# Side-chain substitutions in a minibinder against a Fusobacterium GNAT-family acetyltransferase

The binder covers a mixed surface on its target, a GNAT-family acetyltransferase from Fusobacterium: a helix rich in aromatic residues, strands bearing charged and polar side chains, and adjoining loops. All structures and binding outcomes described here are computed, and none comes from an experiment.

Target sequence: MDIKLRKMEERDIPTIYQYIHKKYVKKYYEKEEEKQWQAHRNWYCFVLNSNSYFFYIIEREQEFIGTVRYELEEEKAIVSIYIREEYRNQGYAKLALLESISCLLKEVEVEGIFAHILQENECSQQVFLHCGFQKYKKEVYWKEIKVREDRNG

Starting binder sequence: MYTAERARRIVEEYLNFDGEEKRIYDSLSKSEQLEVVIETFEELIKFFEDEAERKSAREALEELRELAQ

Modelled complex:
Amino acid sequence: MDIKLRKMEERDIPTIYQYIHKKYVKKYYEKEEEKQWQAHRNWYCFVLNSNSYFFYIIEREQEFIGTVRYELEEEKAIVSIYIREEYRNQGYAKLALLESISCLLKEVEVEGIFAHILQENECSQQVFLHCGFQKYKKEVYWKEIKVREDRNG
Amino acid sequence: MYTAERARRIVEEYLNFDGEEKRIYDSLSKSEQLEVVIETFEELIKFFEDEAERKSAREALEELRELAQ
Repeated sequence: MDIKLRKMEERDIPTIYQYIHKKYVKKYYEKEEEKQWQAHRNWYCFVLNSNSYFFYIIEREQEFIGTVRYELEEEKAIVSIYIREEYRNQGYAKLALLESISCLLKEVEVEGIFAHILQENECSQQVFLHCGFQKYKKEVYWKEIKVREDRNG
Repeated sequence: MYTAERARRIVEEYLNFDGEEKRIYDSLSKSEQLEVVIETFEELIKFFEDEAERKSAREALEELRELAQ
């Protein structure tokens, strides 16, 4: 079970639109659909150019299977992970989460990572617990990142 | 975990007003500025990939709406 994480690129914006934002928009007028697409494109273009976001694409054999997004605020990060329905419950979320933390820490220093996990989503809760997160409060989990000898500056 | 304060900051960074747009925005009343923030944040939430994150963001959106009344 191999996955590869890579940084998001502009070419991924249509793919993200397809999988994450349901295609129910086709029920609306053409002008409303165009406005929805342009807002989506504007948001992800902002994400691509922001120093506050680190956005990774999860691939399996060059197929898009999901995303991991980190939003930085001060010295903390918030992680969001999306896995396509047909790839869920097969261990991909855990692998992607661990790999993405490694990727993030190569680029920035953070004190830790928050995750928002619904109370009813026990599967996600277990994935994050197994990745070293601890329940911080209702529907919020925290993984502390230790600052080590790397700070010898 | 989103708060009204964080939602406002995200929106203002996203909008990144300059020139004439910034002058117009700065000249709005507090209530009018909140309306811009609320409308924008409601659209941005649609692009959050995680349902738990969207839920937290919607709670912050409701807080913003209470402040705007």

The 69-residue binder meets this surface through helices 1, 3 and 4, its N-terminus and the loop between helices 3 and 4. Each variant is made from the running best and compared with it. Substitutions are always in the binder and are carried forward only where stated.

## E49R

E49R ranks lower than the starting design. In the loop after helix 3, binder E49 forms a salt bridge with target R69, hydrogen-bonds to target Y44 and rests against target I20 and F55. The variant cannot be placed reliably, but bringing a positive charge toward target R69 probably turns attraction into repulsion.

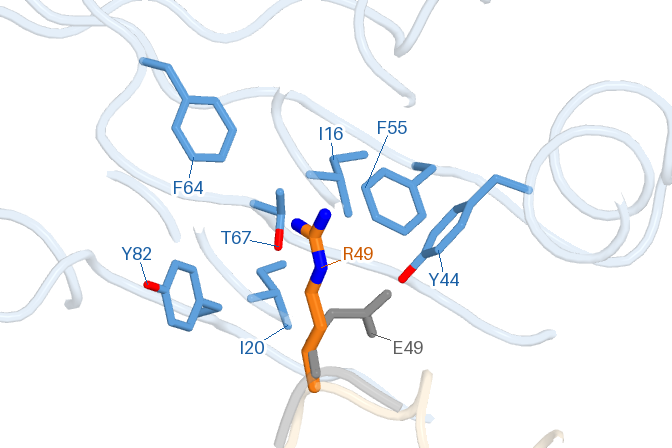
E49R overlaid on the earlier pose, with the old side chain gray, the new one orange and target residues, including I20, Y44 and F55, blue. The close-ups each come from a single predicted structure, whose polar contacts are dashed; some don't hold up in repeat predictions, and the text doesn't count them.

## A52T

A52T gives a poorer predicted binder. The helix 4 alanine fits against target H116, I117 and L118. Threonine's branched side chain may crowd this spot, although no dependable model of the complex is available to confirm it.

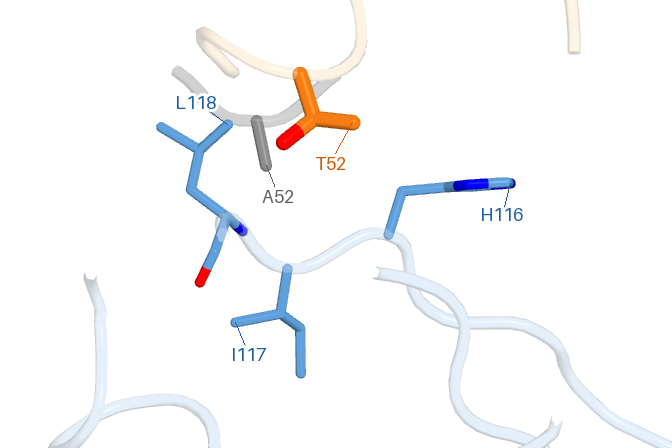
A52T beside target H116, I117 and L118.

## D50N

The calculation favors D50N, which becomes the running best. The loop aspartate only grazes target S80 and H116, whereas asparagine hydrogen-bonds to S80. A neutral amide, able both to donate and to accept hydrogen bonds, may suit this site better than a carboxylate. Elsewhere, binder Y2 gains contact with target I78, binder I10 meets target E71, and binder E13 hydrogen-bonds to target S52.

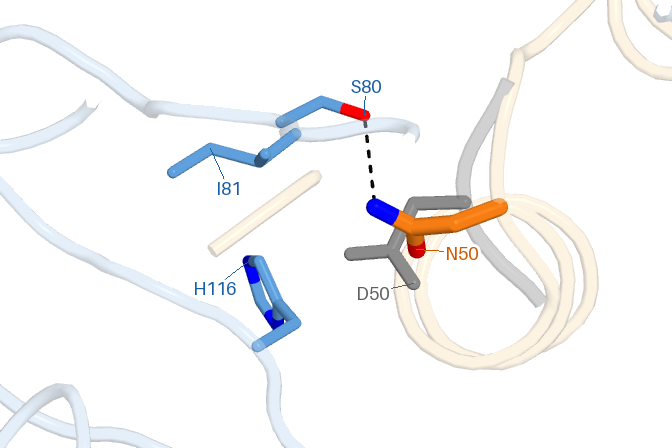
D50N with target S80, I81 and H116.

## D26N

D26N leaves the ranking essentially unchanged and is not kept. Neither side chain at this helix 2 position makes lasting contact with the target, consistent with the neutral result.

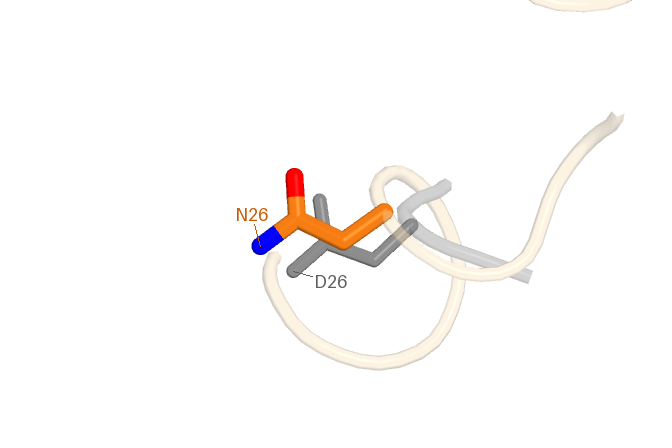
D26N, with no target residue near enough to show.

## Y14E

Y14E is expected to be a much weaker binder. The helix 1 tyrosine lies against target W43 and F46, and with glutamate no reliable binding arrangement emerges. A charged carboxylate is probably a poor replacement for a ring on this aromatic surface.

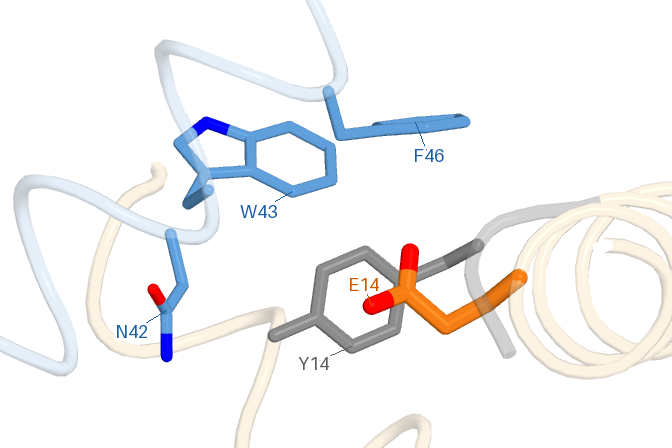
Y14E superimposed on the earlier pose, near target N42, W43 and F46.

## R65K

R65K ranks about level with the running best and is set aside. This helix 4 position keeps its positive charge and engages the target in neither form. Binder E49 picks up contact with target I20, without evident benefit.

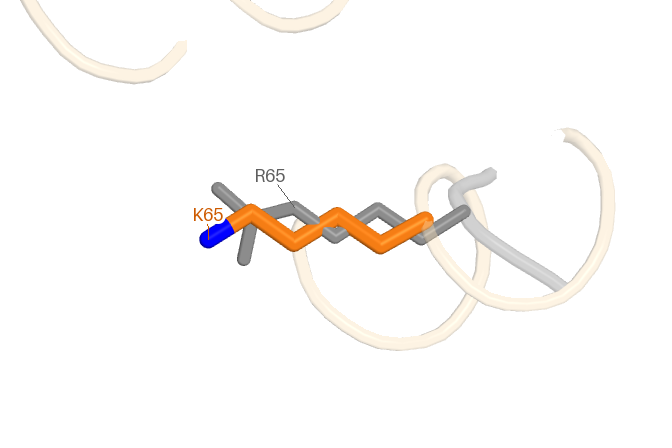
R65K, with no target residue in drawing range.

## A52W

A52W is disfavored by the calculation. Tryptophan retains contact with target H116 and L118 and adds a hydrogen bond to target E139, but loses target I117. Binder F17 gains packing on target C45, F46 and N49, while binder Y2 lets go of target E71 and I78. The large ring may shift the binder's seating, which, together with A52T, suggests that this site suits a small residue.

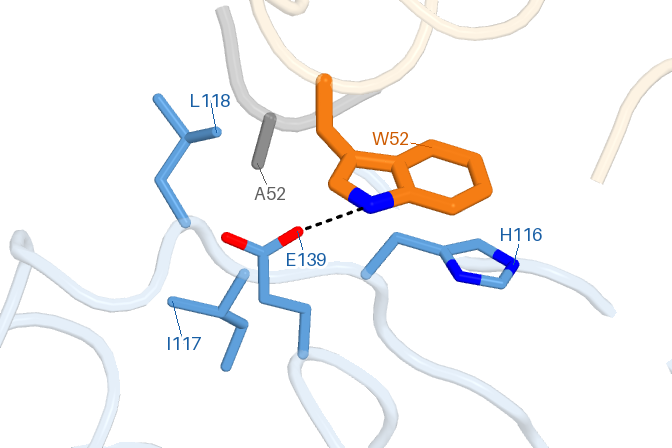
A52W among target H116, I117, L118 and E139.

## E49P+A52K

E49P+A52K ranks far lower, and its position on the target is uncertain. Proline removes the carboxylate that pairs with target R69 and Y44 and constrains the loop, while lysine puts a long, charged chain where alanine meets target H116, I117 and L118. Either or both could be responsible.

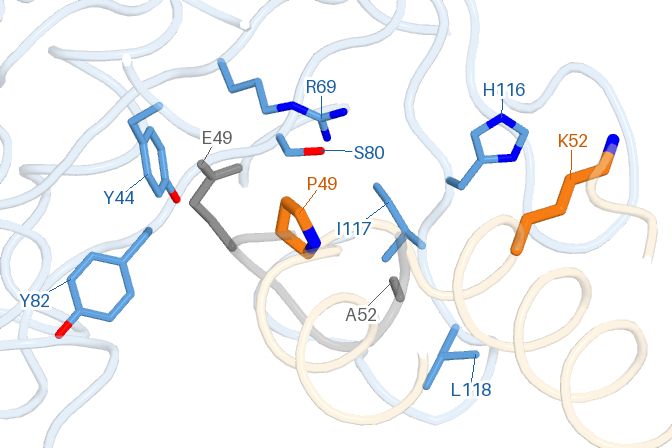
E49P+A52K with nearby target residues, including Y44, R69, H116 and L118.

## A68R

A68R yields a much better predicted binder and joins D50N in the running best. Neither alanine nor arginine at this site near the C-terminus touches the target consistently. Elsewhere, binder F17 settles against target C45, F46 and N49, and binder I10 loses contact with target E71. An indirect effect is possible, but local contacts do not explain the gain.

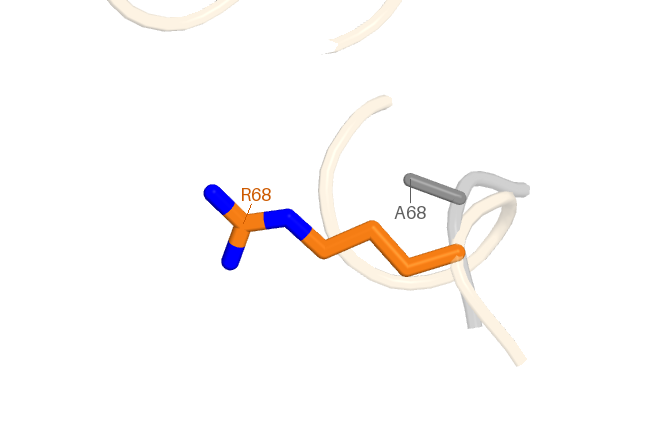
A68R, with no target residue close enough to draw.

## F17L

The calculation strongly disfavors F17L. The helix 1 phenylalanine covers target C45, F46 and N49, whereas leucine holds no persistent contact. Hydrophobicity alone appears insufficient here, and the ring's reach and flat face probably matter.

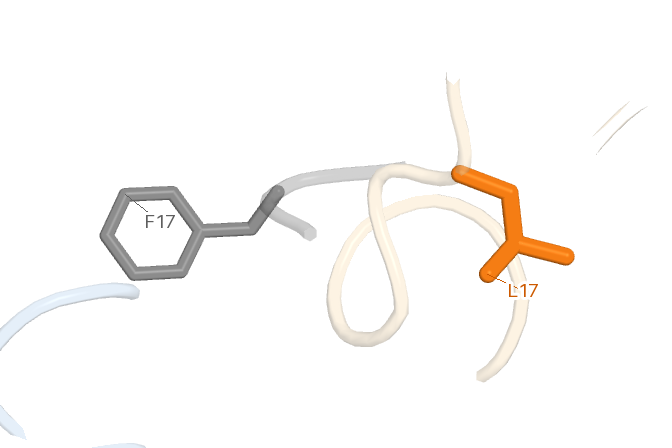
F17L, with the old binder overlaid on the new pose and no target residue near enough to show.

## F48A+E49K

F48A+E49K is a far poorer predicted binder, with no trustworthy placement on the target. Alanine removes the ring that meets target W43, and lysine reverses the charge facing target R69. Both loop changes are plausibly harmful, but their shares cannot be separated.

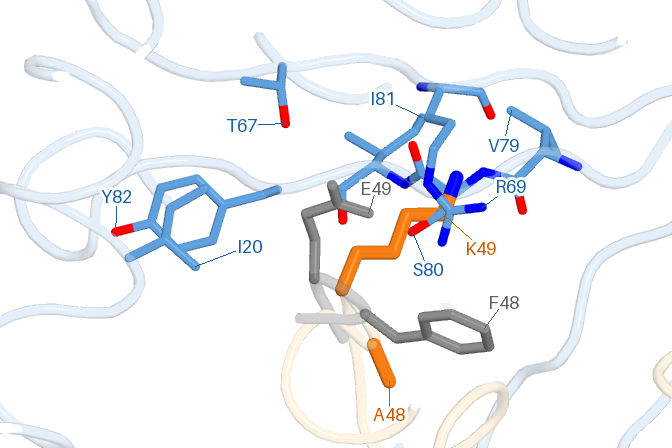
F48A+E49K overlaid on the earlier pose, near target residues including I20, R69 and Y82.

## N50L

With N50L, the design ranks lower. Leucine trades the hydrogen bond to target S80 for packing against target S80, I81 and Y82. Packing also disappears between binder Y2 and target E71, and between binder S56 and target H116. The added nonpolar contact apparently does not repay these losses.

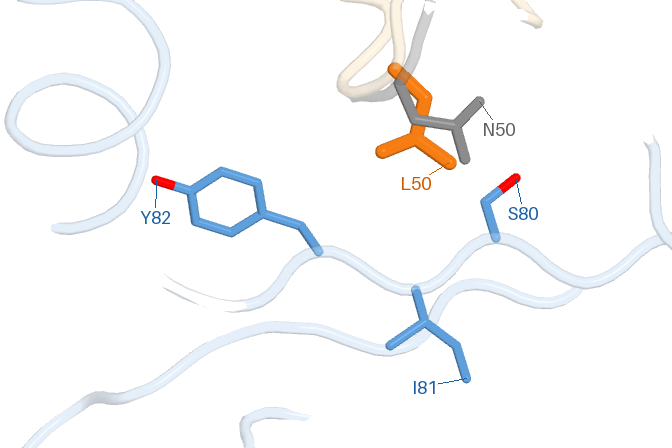
N50L alongside target S80, I81 and Y82.

## F48W

F48W is expected to bind more weakly. Either ring at this loop position rests on target W43, but with tryptophan, binder N50 loses its hydrogen bond to target S80. The larger ring may disturb the geometry of the loop.

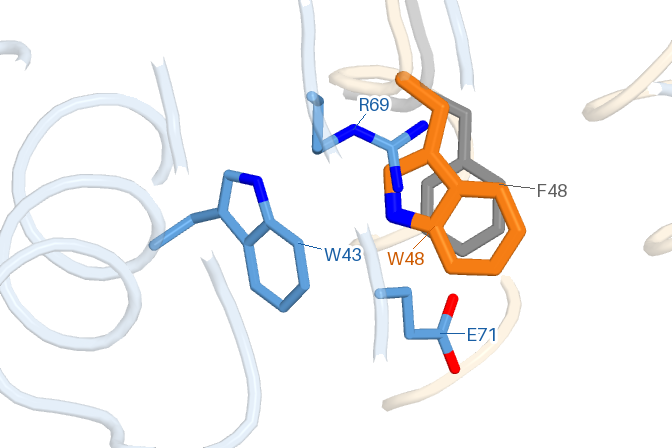
F48W near target W43, R69 and E71.

## F47Q

F47Q ranks below the running best. At the end of helix 3, glutamine preserves the packing on target A39, H40 and W43 and the backbone hydrogen bond to target Y44. It also adds a hydrogen bond to target H21, and binder E49 gains packing on target Y44. These contacts do not account for the decline, though a polar amide may match this largely aromatic patch less well than phenylalanine.

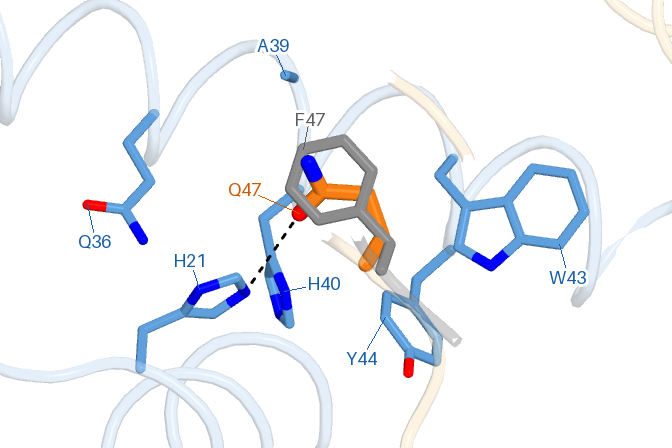
F47Q with surrounding target residues, including H21, A39, H40 and W43.

## E13F+Y14Q

E13F+Y14Q is heavily disfavored by the calculation. In the running best, binder E13 contacts target F46, and binder Y14 contacts target N42, W43 and F46. The variant's binding mode is unresolved. Loss of the tyrosine ring would fit the Y14E result, but E13F may also contribute.

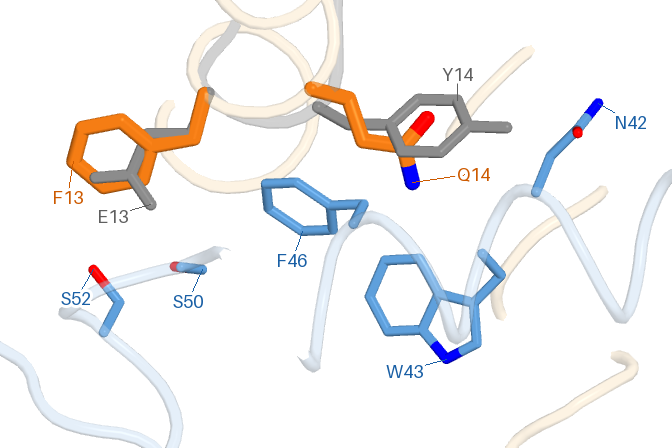
E13F+Y14Q superimposed on the earlier pose, with target N42, W43, F46, S50 and S52.

## E51N

E51N produces a poorer predicted binder. Glutamate at the start of helix 4 leans on target L118, which the shorter asparagine scarcely reaches. Reduced packing or the loss of a helix-favoring residue may outweigh the contact that binder I10 regains with target E71.

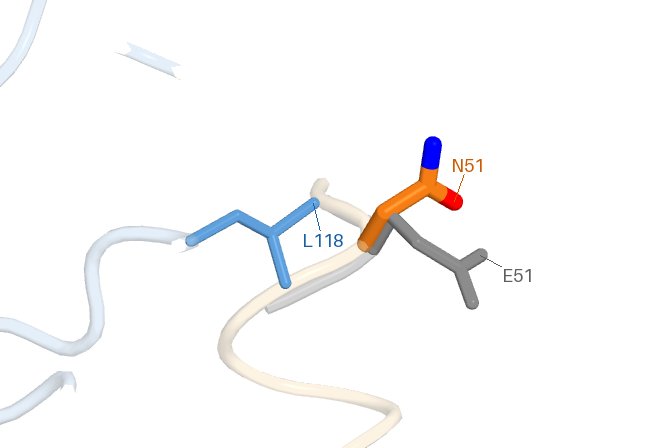
E51N next to target L118.

## F17V+F47Y

F17V+F47Y ranks much lower and gives no dependable bound structure. Valine removes the ring that covers target C45, F46 and N49, while tyrosine adds a hydroxyl to the ring beside target A39, H40 and W43. The F17L result makes valine a plausible cause, but neither substitution is isolated.

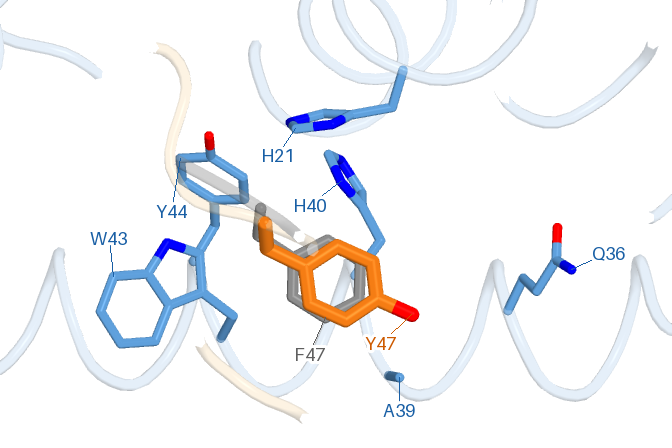
The F47Y substitution, with target residues including A39, H40, W43 and Y44.

## E5K+D26N

E5K+D26N is expected to be a stronger binder, and both substitutions enter the running best. In helix 1, binder E5 has no stable partner on the target, whereas K5 forms a salt bridge with target E74. Binder position 26 remains out of contact. Because D26N alone was neutral in an earlier background, E5K is the likelier contributor, presumably by complementing the target's acidic patch.

Nearby, binder R6 gains a hydrogen bond to the backbone of target K76. Target E71 gains a salt bridge with binder R9 and packing with binder I10, loses its contacts with binder Y2, and no longer lies close to the like-charged binder E53.

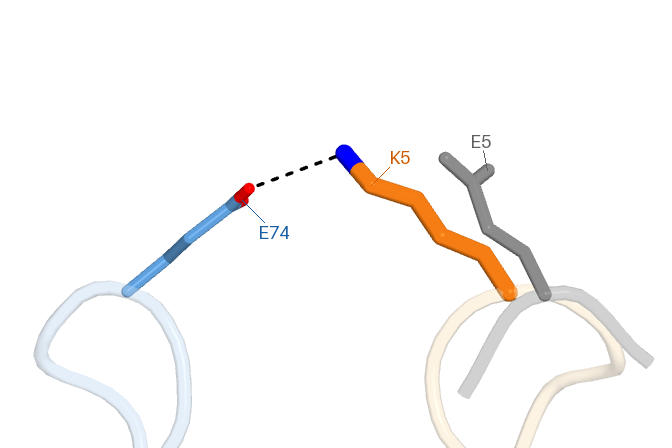
The E5K substitution beside target E74.

## R65K

In this background, R65K again makes no appreciable difference to the ranking and is not retained. As before, neither arginine nor lysine maintains contact with the target.

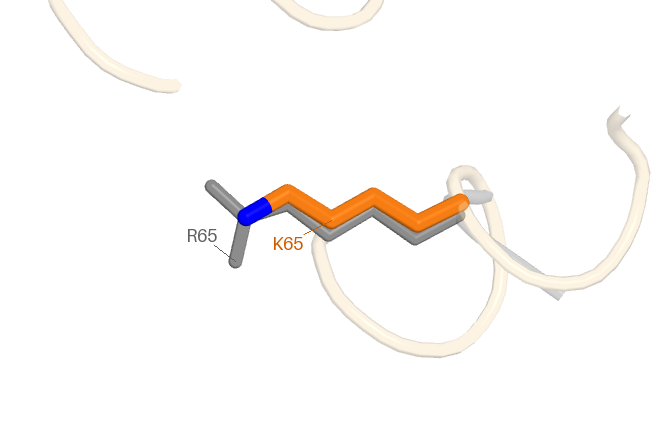
R65K, with no target residue close enough to appear.

## The design carrying E5K+D26N+D50N+A68R

The overall best design carries E5K+D26N+D50N+A68R. It ranks far higher than the starting design, and its interface is predicted with confidence.

Final binder sequence: MYTAKRARRIVEEYLNFDGEEKRIYNSLSKSEQLEVVIETFEELIKFFENEAERKSAREALEELRELRQ

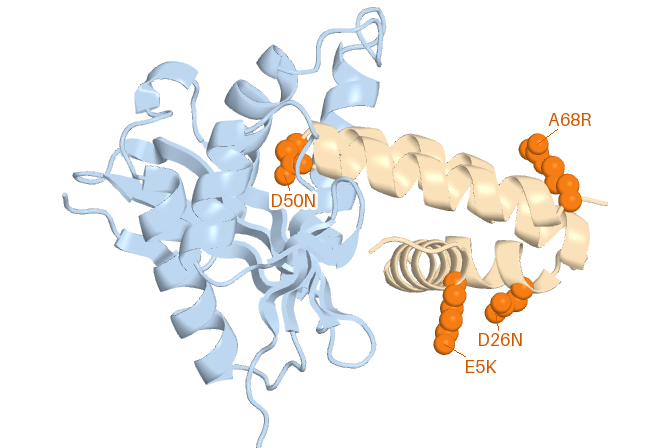
The whole final complex, with the target pale blue, the binder pale orange and the side chains changed by E5K+D26N+D50N+A68R as orange spheres.

## What the predictions favor against this target

The predictions favor aromatic side chains against the target helix bearing W43 and F46: tyrosine at binder position 14 and phenylalanine at 17, 47 and 48. In the loop after helix 3, they favor glutamate at 49, paired with target R69 and Y44, and a neutral amide at 50 for target S80. In helix 4, binder E51 and a small A52 suit the patch around target L118. Basic residues on helix 1 (K5, R6 and R9) complement target E71, E73 and E74, although R6 and R9 are untested by substitution. Binder R68 is also favored, for reasons the contacts leave open.

The calculations argue against reversing the charge at binder position 49, enlarging 48 or 52, shortening 51, placing leucine at 50, or replacing the rings at 14, 17 and 47 with nonaromatic side chains, even when a substitution brings a new contact.